Mutating a nanobody against a Desulfobulbaceae nucleic acid-binding protein

The target is a nucleic acid-binding protein from Desulfobulbaceae, or possibly one domain of it: MQLLFTCPVRQESFFSEDFQVTDNHGIALDEHGHKYLDARVRLTSPCPLCGEHHAYHAAELSCPFTAQTTPATN

The starting nanobody, numbered sequentially like the target: QVQLQESGGGLVQPGGSLRLSCAASGDTSYIYAMGWYRQAPGHQRELVAVKALFGGFYYTESVKGRFTISRDNARKMVYLQMNSLKPEDTAVYYCNAQDPLALLYGGDDFAYWGQGTQVTVSS

Folding the sequences together gives this model.
């Protein structure tokens, strides 16, 4: 599973599967009623752009499809 | 259940512009990230752009500087402004939305898709 990260040094995005979810408090609601994962995510390998290890709030990330799939029905 | 409805596709000449819209309805509290994919005949579906709820955006290299994703969270809308269109942009464009559980369990079972809107760039 790959997540989409943004390097804070280079201001450029990259995909990685080398991460760990920490401080997972589960699904929370924002002030507008949107669900988000209340957790932190840290890289477990160096950022491919700057070489540092970064940490993020899970709400900054996404898990877009990077492999070919057909659209799901419903 | 979340339904996504695309609009704004059509036929344009090279160099033209289109603005795609995607409206989300149903239980939209499950919508966390929204984005656009496209698939041309004989090609695999590819990610075009994505916007997470708080920050985080991405554009595939071939559309950088020409396409702009934007999101209206209050109206549950995502938009793709496509400028300087080229014949290679011809494809069916699909709106996509992700549940926050996709961050833990992967996107396949925690994603929602629209039916697609055709964009054709031809002289």
């Amino acid at each position: 599973m790959q997540l989409l990260f943004t390097c804070p040094v280079r201001q450029e995005s990259f995909f990685s599967e080398d991460f760990q979810v920490t401080d997972n408090h589960g699904i929370a609601l924002d002030e507008h009623g949107h669900k988000y994962l209340d957790a932190r995510v840290r890289l477990t390998s160096p950022c491919p752009l700057c070489g540092e290890h970064h940490a993020y709030h899970a709400a900054e990330l996404s898990c877009p499809f990077t492999a070919q799939t057909t659209p799901a029905t419903n | 259940q979340v339904q996504l409805q695309e609009s704004g596709g059509g036929l344009v000449q090279p160099g033209g512009s289109l603005r795609l819209s995607c409206a989300a309805s149903g239980d939209t509290s499950y919508i966390y990230a929204m984005g656009w994919y496209r698939q041309a005949p004989g090609h695999q579906r590819e990610l075009v752009a994505v916007k997470a709820l708080f920050g985080g955006f991405y554009y595939t290299e071939s559309v950088k500087g020409r396409f702009t994703i934007s999101r209206d969270n209050a109206r549950k809308m995502v938009y793709l402004q496509m400028n300087s269109l080229k014949p290679e942009d011809t494809a069916v464009y699909y709106c996509n939305a992700q549940d926050p559980l996709a961050l833990l369990y992967g996107g396949d079972d925690f994603a929602y898709w629209g039916q697609g809107t055709q964009v054709t760039v031809s002289s």

Every structure here, and every verdict on whether binding improves, weakens or holds, is computed rather than measured.

Q: The starting nanobody is the first template. What does A52V do in CDR2, where Ala52 only grazes target residues Ala59 through Ser62?

A: It is expected to help, and this design becomes the template. Val52 rests against the target's Glu60, so its extra methyl groups probably fill space that alanine leaves open.

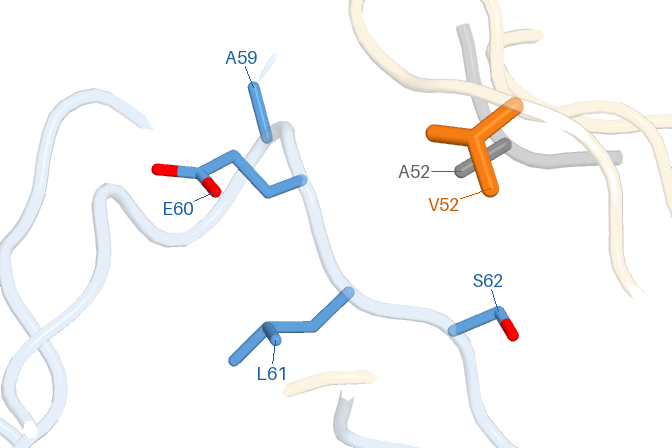
A52V beside target Ala59 through Ser62, with the old side chain gray, the new one orange and the target's residues blue. Throughout, dashed lines are the polar contacts of just the one model drawn; the text counts only contacts that most of the models share.

Q: What about L103F/L104E/A111P in CDR3? Leu103 nestles among target Leu3, Leu37, Ala58, Leu61 and Ser62, Leu104 meets target Val21 and Leu37, and Ala111 touches target Phe65.

A: The combination is expected to hurt badly, and no reliable binding pose emerges. Putting a charge against a greasy patch is one plausible cause, but no mutation can be singled out.

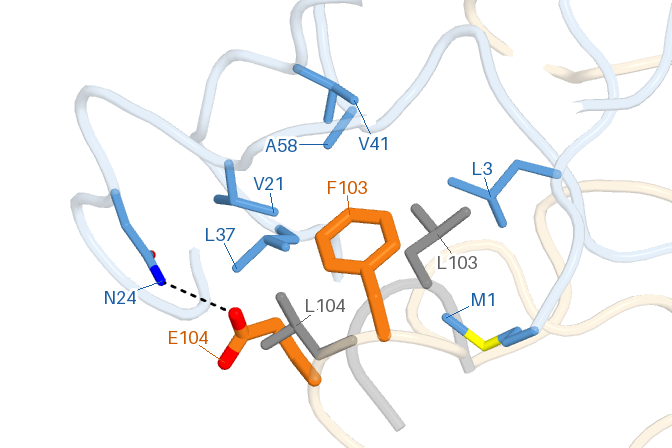
L103F/L104E near target Leu3, Val21, Leu37 and Ala58.

Q: How does L103F/G107Y/F110H fare? It replaces the same well-surrounded leucine, along with the binder's Gly107 and Phe110, which both skim target Phe65.

A: This design is expected to hurt. Its placement is too uncertain for contacts to explain why, though phenylalanine may fit poorly in leucine's space.

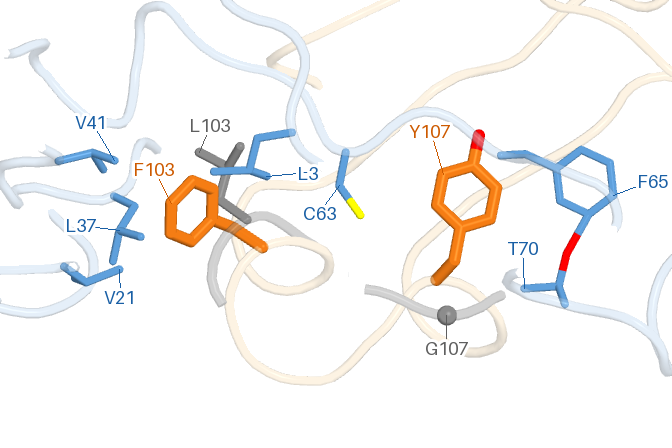
L103F/G107Y near target Leu3, Leu37, Cys63 and Phe65.

Q: What happens with P100V/G106R in CDR3? Pro100 lies against target Ile27, Lys35, Tyr36 and Leu37, while Gly106 hardly reaches target Met1 and Cys63.

A: The pair is expected to hurt a great deal. There is no dependable pose to inspect, but replacing both a rigid proline and a flexible glycine could alter the loop's shape in this template.

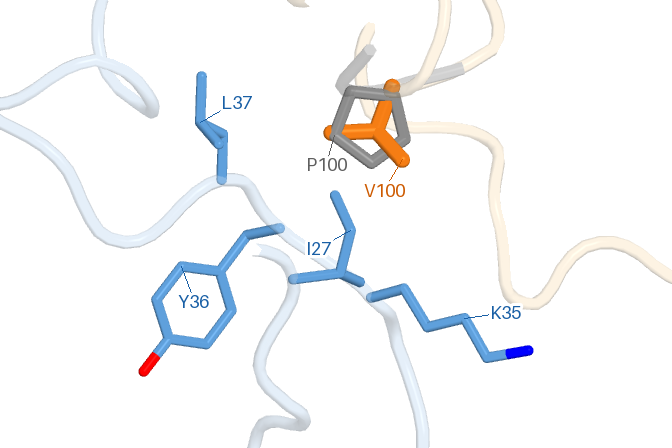
P100V beside target Ile27, Lys35, Tyr36 and Leu37.

Q: And P100V alone, replacing the proline that touches target Ile27 and Lys35 through Leu37?

A: It is expected to hurt, though less than the pair. Val100 keeps those partners except Lys35, the binder's Leu103 loses target Leu3 and Ala58, and its Tyr32 moves a hydrogen bond from the backbone of target Leu61 to that of Cys63. In this template, the cost may come from unsettling neighbors.

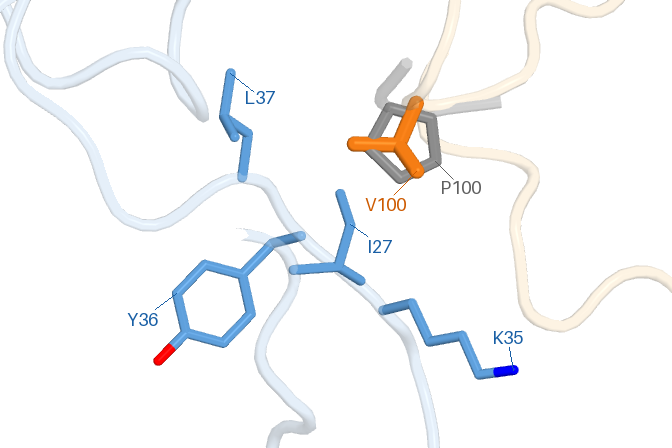
P100V with target Ile27 and Lys35 through Leu37.

Q: What does L103Y do by itself, where the binder's leucine sits among target Leu3, Leu37 and Leu61?

A: Tyrosine is expected to hurt severely, leaving no trustworthy pose. A long aromatic side chain with a polar tip probably suits this largely aliphatic pocket poorly.

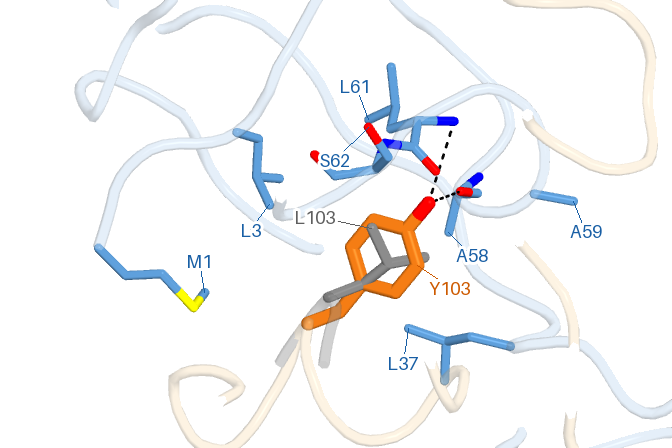
L103Y among target Leu3, Leu37, Ala58 and Leu61.

Q: What about L104W/A111P, changing the leucine against target Val21 and Leu37 and the alanine against target Phe65?

A: These mutations are expected to hurt, so the template still carries only A52V. With the pose unresolved, tryptophan's bulk and proline's backbone constraint are both possible reasons.

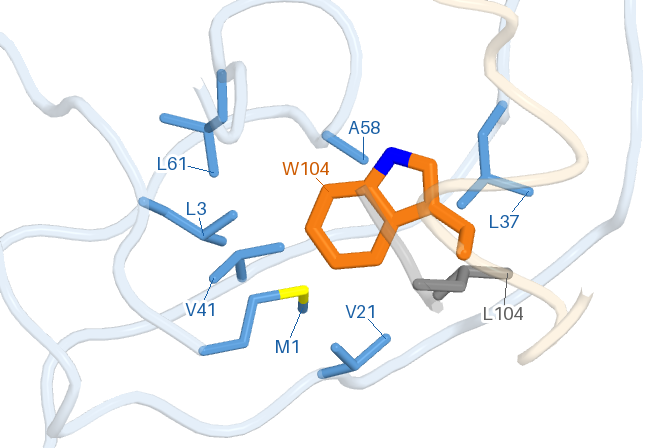
L104W near target Leu3, Val21, Leu37 and Val41.

Q: In CDR3, Gln98 touches target Ser62, Cys63 and Phe65 and hydrogen bonds to the Cys63 backbone. What does Q98E do?

A: Predicted binding is about the same, and the template stays. Glu98 keeps the backbone bond and adds a hydrogen bond to target Ser62. Lost packing may offset this: the binder's Pro100, Leu103 and Ala111 part from target Leu37, Leu3 and Phe65, respectively.

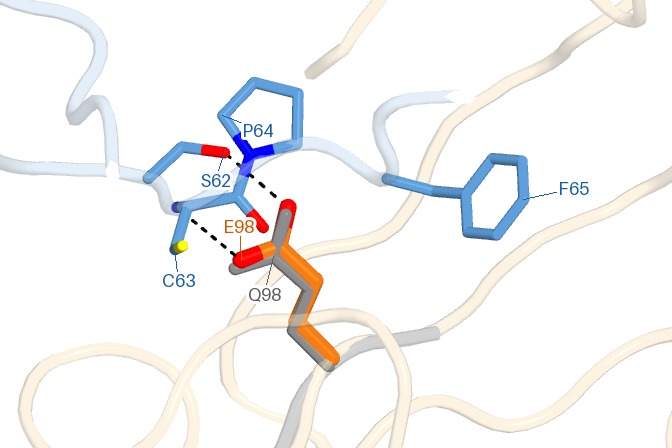
Q98E beside target Ser62 through Phe65.

Q: How does Y30W/Y32N fare in CDR1? Tyr30 touches and hydrogen bonds to target Lys35, while Tyr32 leans on target Leu61 and bonds to its backbone.

A: Together they are expected to help, and both enter the template. Trp30 gives up the hydrogen bond but spans target Ile27 and Lys35, and the binder's Ser29 gains a bond to that lysine. Asn32 keeps the backbone bond with a smaller side chain. Broader hydrophobic coverage may contribute, though neither mutation is tested alone.

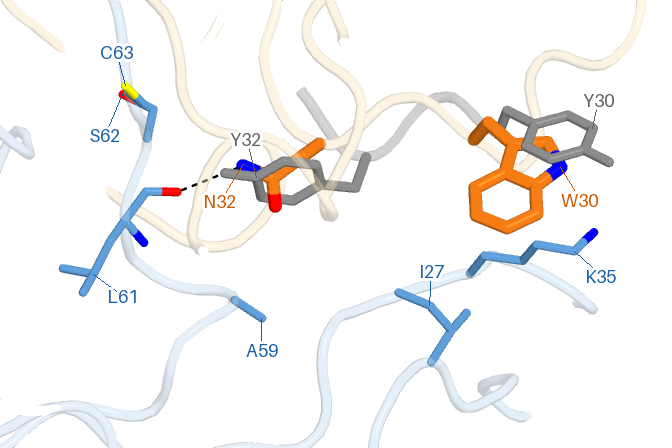
Y30W/Y32N near target Ile27, Lys35 and Leu61.

Q: What happens with F54R/F57T in CDR2? Phe54 rests on target His34 and Ala59, and the backbone of Phe57 hydrogen bonds to target Ser13.

A: This design is expected to help and becomes the template. Arg54 forms a salt bridge with target Asp30 and lies along Tyr36 and Ala59, while Thr57 only brushes target Ser13. Arginine plausibly suits a site offering both a negative charge and a surface to lie against, but the threonine's share is unknown.

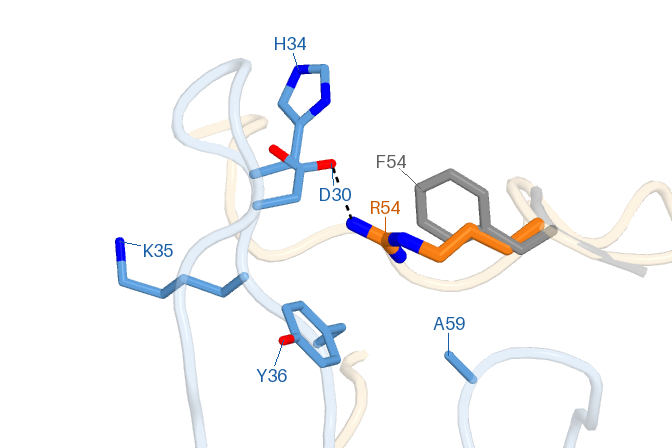
F54R near target Asp30, His34, Tyr36 and Ala59.

Q: What about A33H/G55D? Ala33 in CDR1 has only glancing contact with target Ser62, as does Gly55 in CDR2 with target Glu60.

A: The pair is expected to hurt greatly, and the binder cannot be placed reliably. Histidine may crowd the interface, or aspartate may be repelled by the target's Glu60.

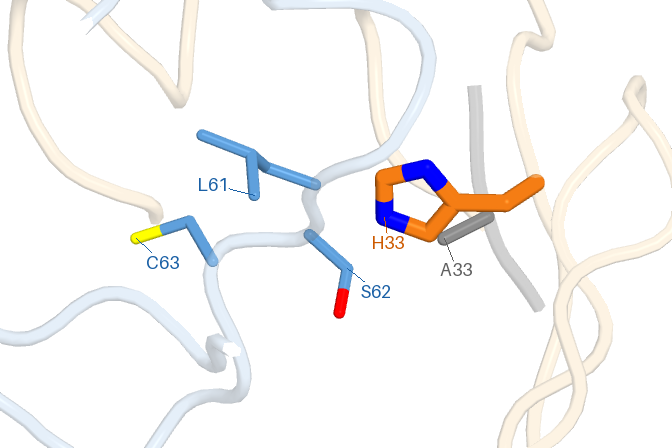
A33H beside target Leu61, Ser62 and Cys63.

Q: The binder's Gly106 scarcely meets target Met1 and Cys63. What does G106I do?

A: Isoleucine is expected to hurt. It does settle against target Met1, but the binder's Leu47 loses target Pro64 and its Pro100 loses target Ile27. The new contact seems not to repay the disturbance elsewhere.

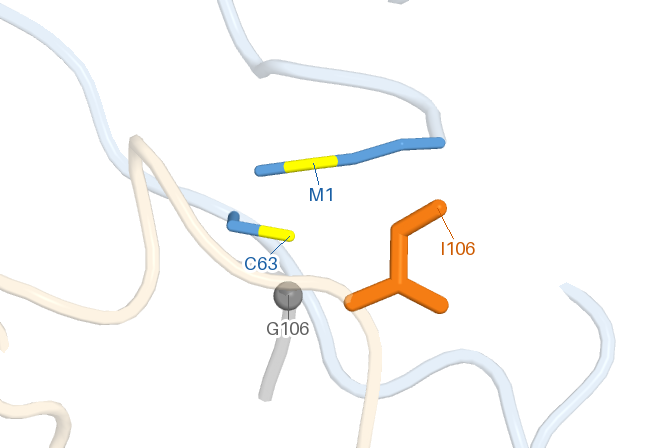
G106I beside target Met1 and Cys63.

Q: How does D27A/L103A/G106P fare? The binder's Asp27 grazes target Lys35, Leu103 fills the target's leucine-lined pocket, and Gly106 skims target Met1 and Cys63.

A: It is expected to hurt substantially. Pro106 presses against target Met1 and Cys63, but Ala27 has no stable partner and Ala103 hardly reaches the pocket walls. Emptying that pocket is a likely cause, though the mutations are not separated.

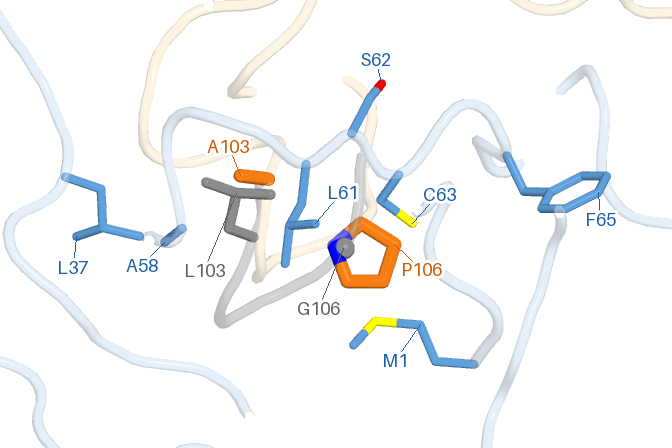
L103A/G106P near target Met1, Leu37, Leu61 and Cys63.

Q: What does Q98E do in the current template, where the binder's Gln98 touches target Cys63 and bonds to its backbone?

A: Here it is expected to help, and it joins the template. Glu98 again keeps the backbone bond and adds one to target Ser62. The earlier CDR3 packing losses do not recur, and the binder's Asp108 gains a bond to the backbone of target Thr66, which may explain the different outcome.

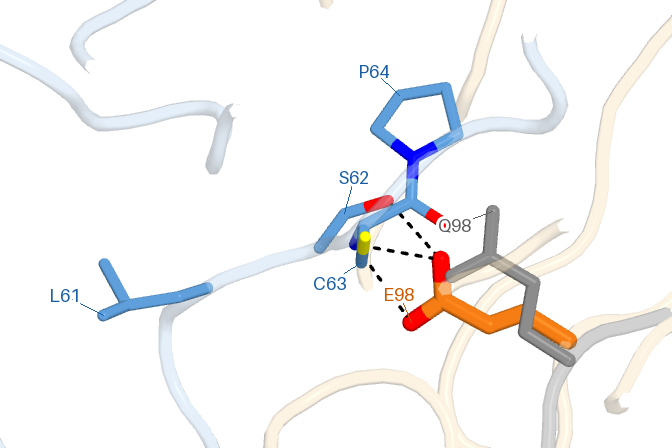
Q98E beside target Leu61 through Pro64.

Q: What about Y58F/A111Y? The binder's Tyr58 lies on target Leu4, Ser13 and Phe15, while its Ala111 now has no consistent contact.

A: Little change in binding is expected, and the template stays. Phe58 keeps the same partners, suggesting the hydroxyl is dispensable. Tyr111 covers target Cys63 through Phe65 and bonds to the Cys63 backbone, but the binder's Asp108 loses target Phe65 and Thr66, perhaps cancelling the gain.

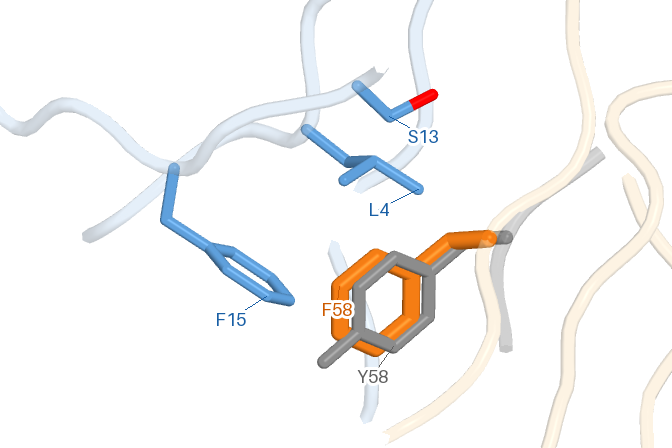
Y58F beside target Leu4, Ser13 and Phe15.

Q: What happens with P100V/G106R/A111Y? The binder's Pro100 now rests on target Ile27 and Tyr36, Gly106 brushes target Met1 and Cys63, and Ala111 lacks a steady partner.

A: The trio is expected to help and becomes the template. Val100 adds target Leu37 to proline's partners, Arg106 reaches target Met1, and Tyr111 bonds to the target's Cys63 backbone while lying on Pro64 and Phe65. P100V/G106R is expected to hurt badly in the earlier template, so the tyrosine, the intervening mutations or both may account for the reversal.

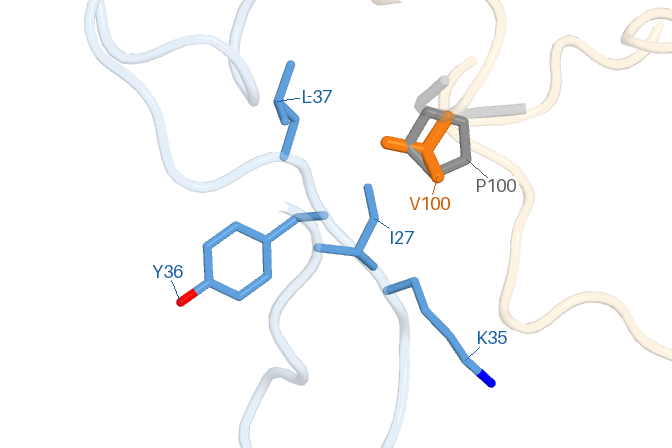
P100V near target Ile27, Lys35, Tyr36 and Leu37.

That design, Y30W/Y32N/A52V/F54R/F57T/Q98E/P100V/G106R/A111Y, is the best overall, with a confidently modelled interface and far better predicted binding than the start: QVQLQESGGGLVQPGGSLRLSCAASGDTSWINAMGWYRQAPGHQRELVAVKVLRGGTYYTESVKGRFTISRDNARKMVYLQMNSLKPEDTAVYYCNAEDVLALLYRGDDFYYWGQGTQVTVSS

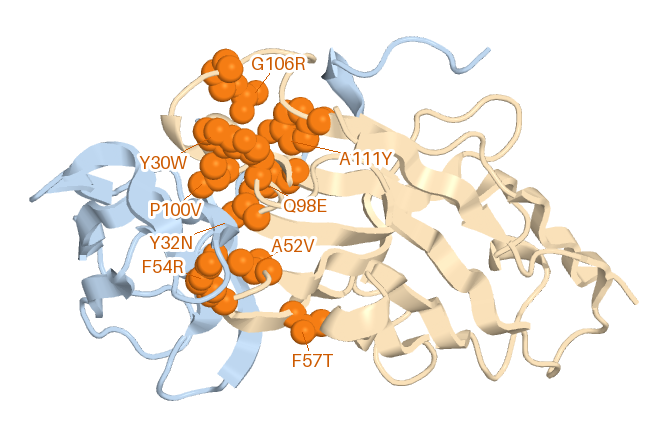
The final complex, with the target pale blue, the binder pale orange and side chains that differ from the start as orange spheres.

The predictions favor a binder that covers the target's hydrophobic patches with closely fitting side chains. The clearest case is leucine at binder position 103, against target Leu37 and Leu61: every design replacing it is expected to hurt. Nearby, the binder's Leu104 and Val100 also meet target Leu37, and its Trp30 and Leu101 cover target Ile27. Binder Tyr37, Tyr111 and Trp113 gather around target Phe65, and an aromatic ring at position 58 lies on target Leu4 and Phe15.

They also favor valine at binder position 52 beside target Glu60, and well-placed polar groups: Arg54 facing target Asp30, Asn32 bonding to the target's Leu61 backbone, and Glu98 bonding to target Ser62 and Cys63. Several of these are supported only in combination, and the value of mutations at 98, 100 and 106 appears to depend on the rest of the binder.

The predictions argue against aromatic or tiny side chains at binder position 103 and against isoleucine at 106. Less certainly, since these appear only alongside other mutations, they disfavor charge or bulk at 104, proline at 111, histidine at 33 and aspartate at 55.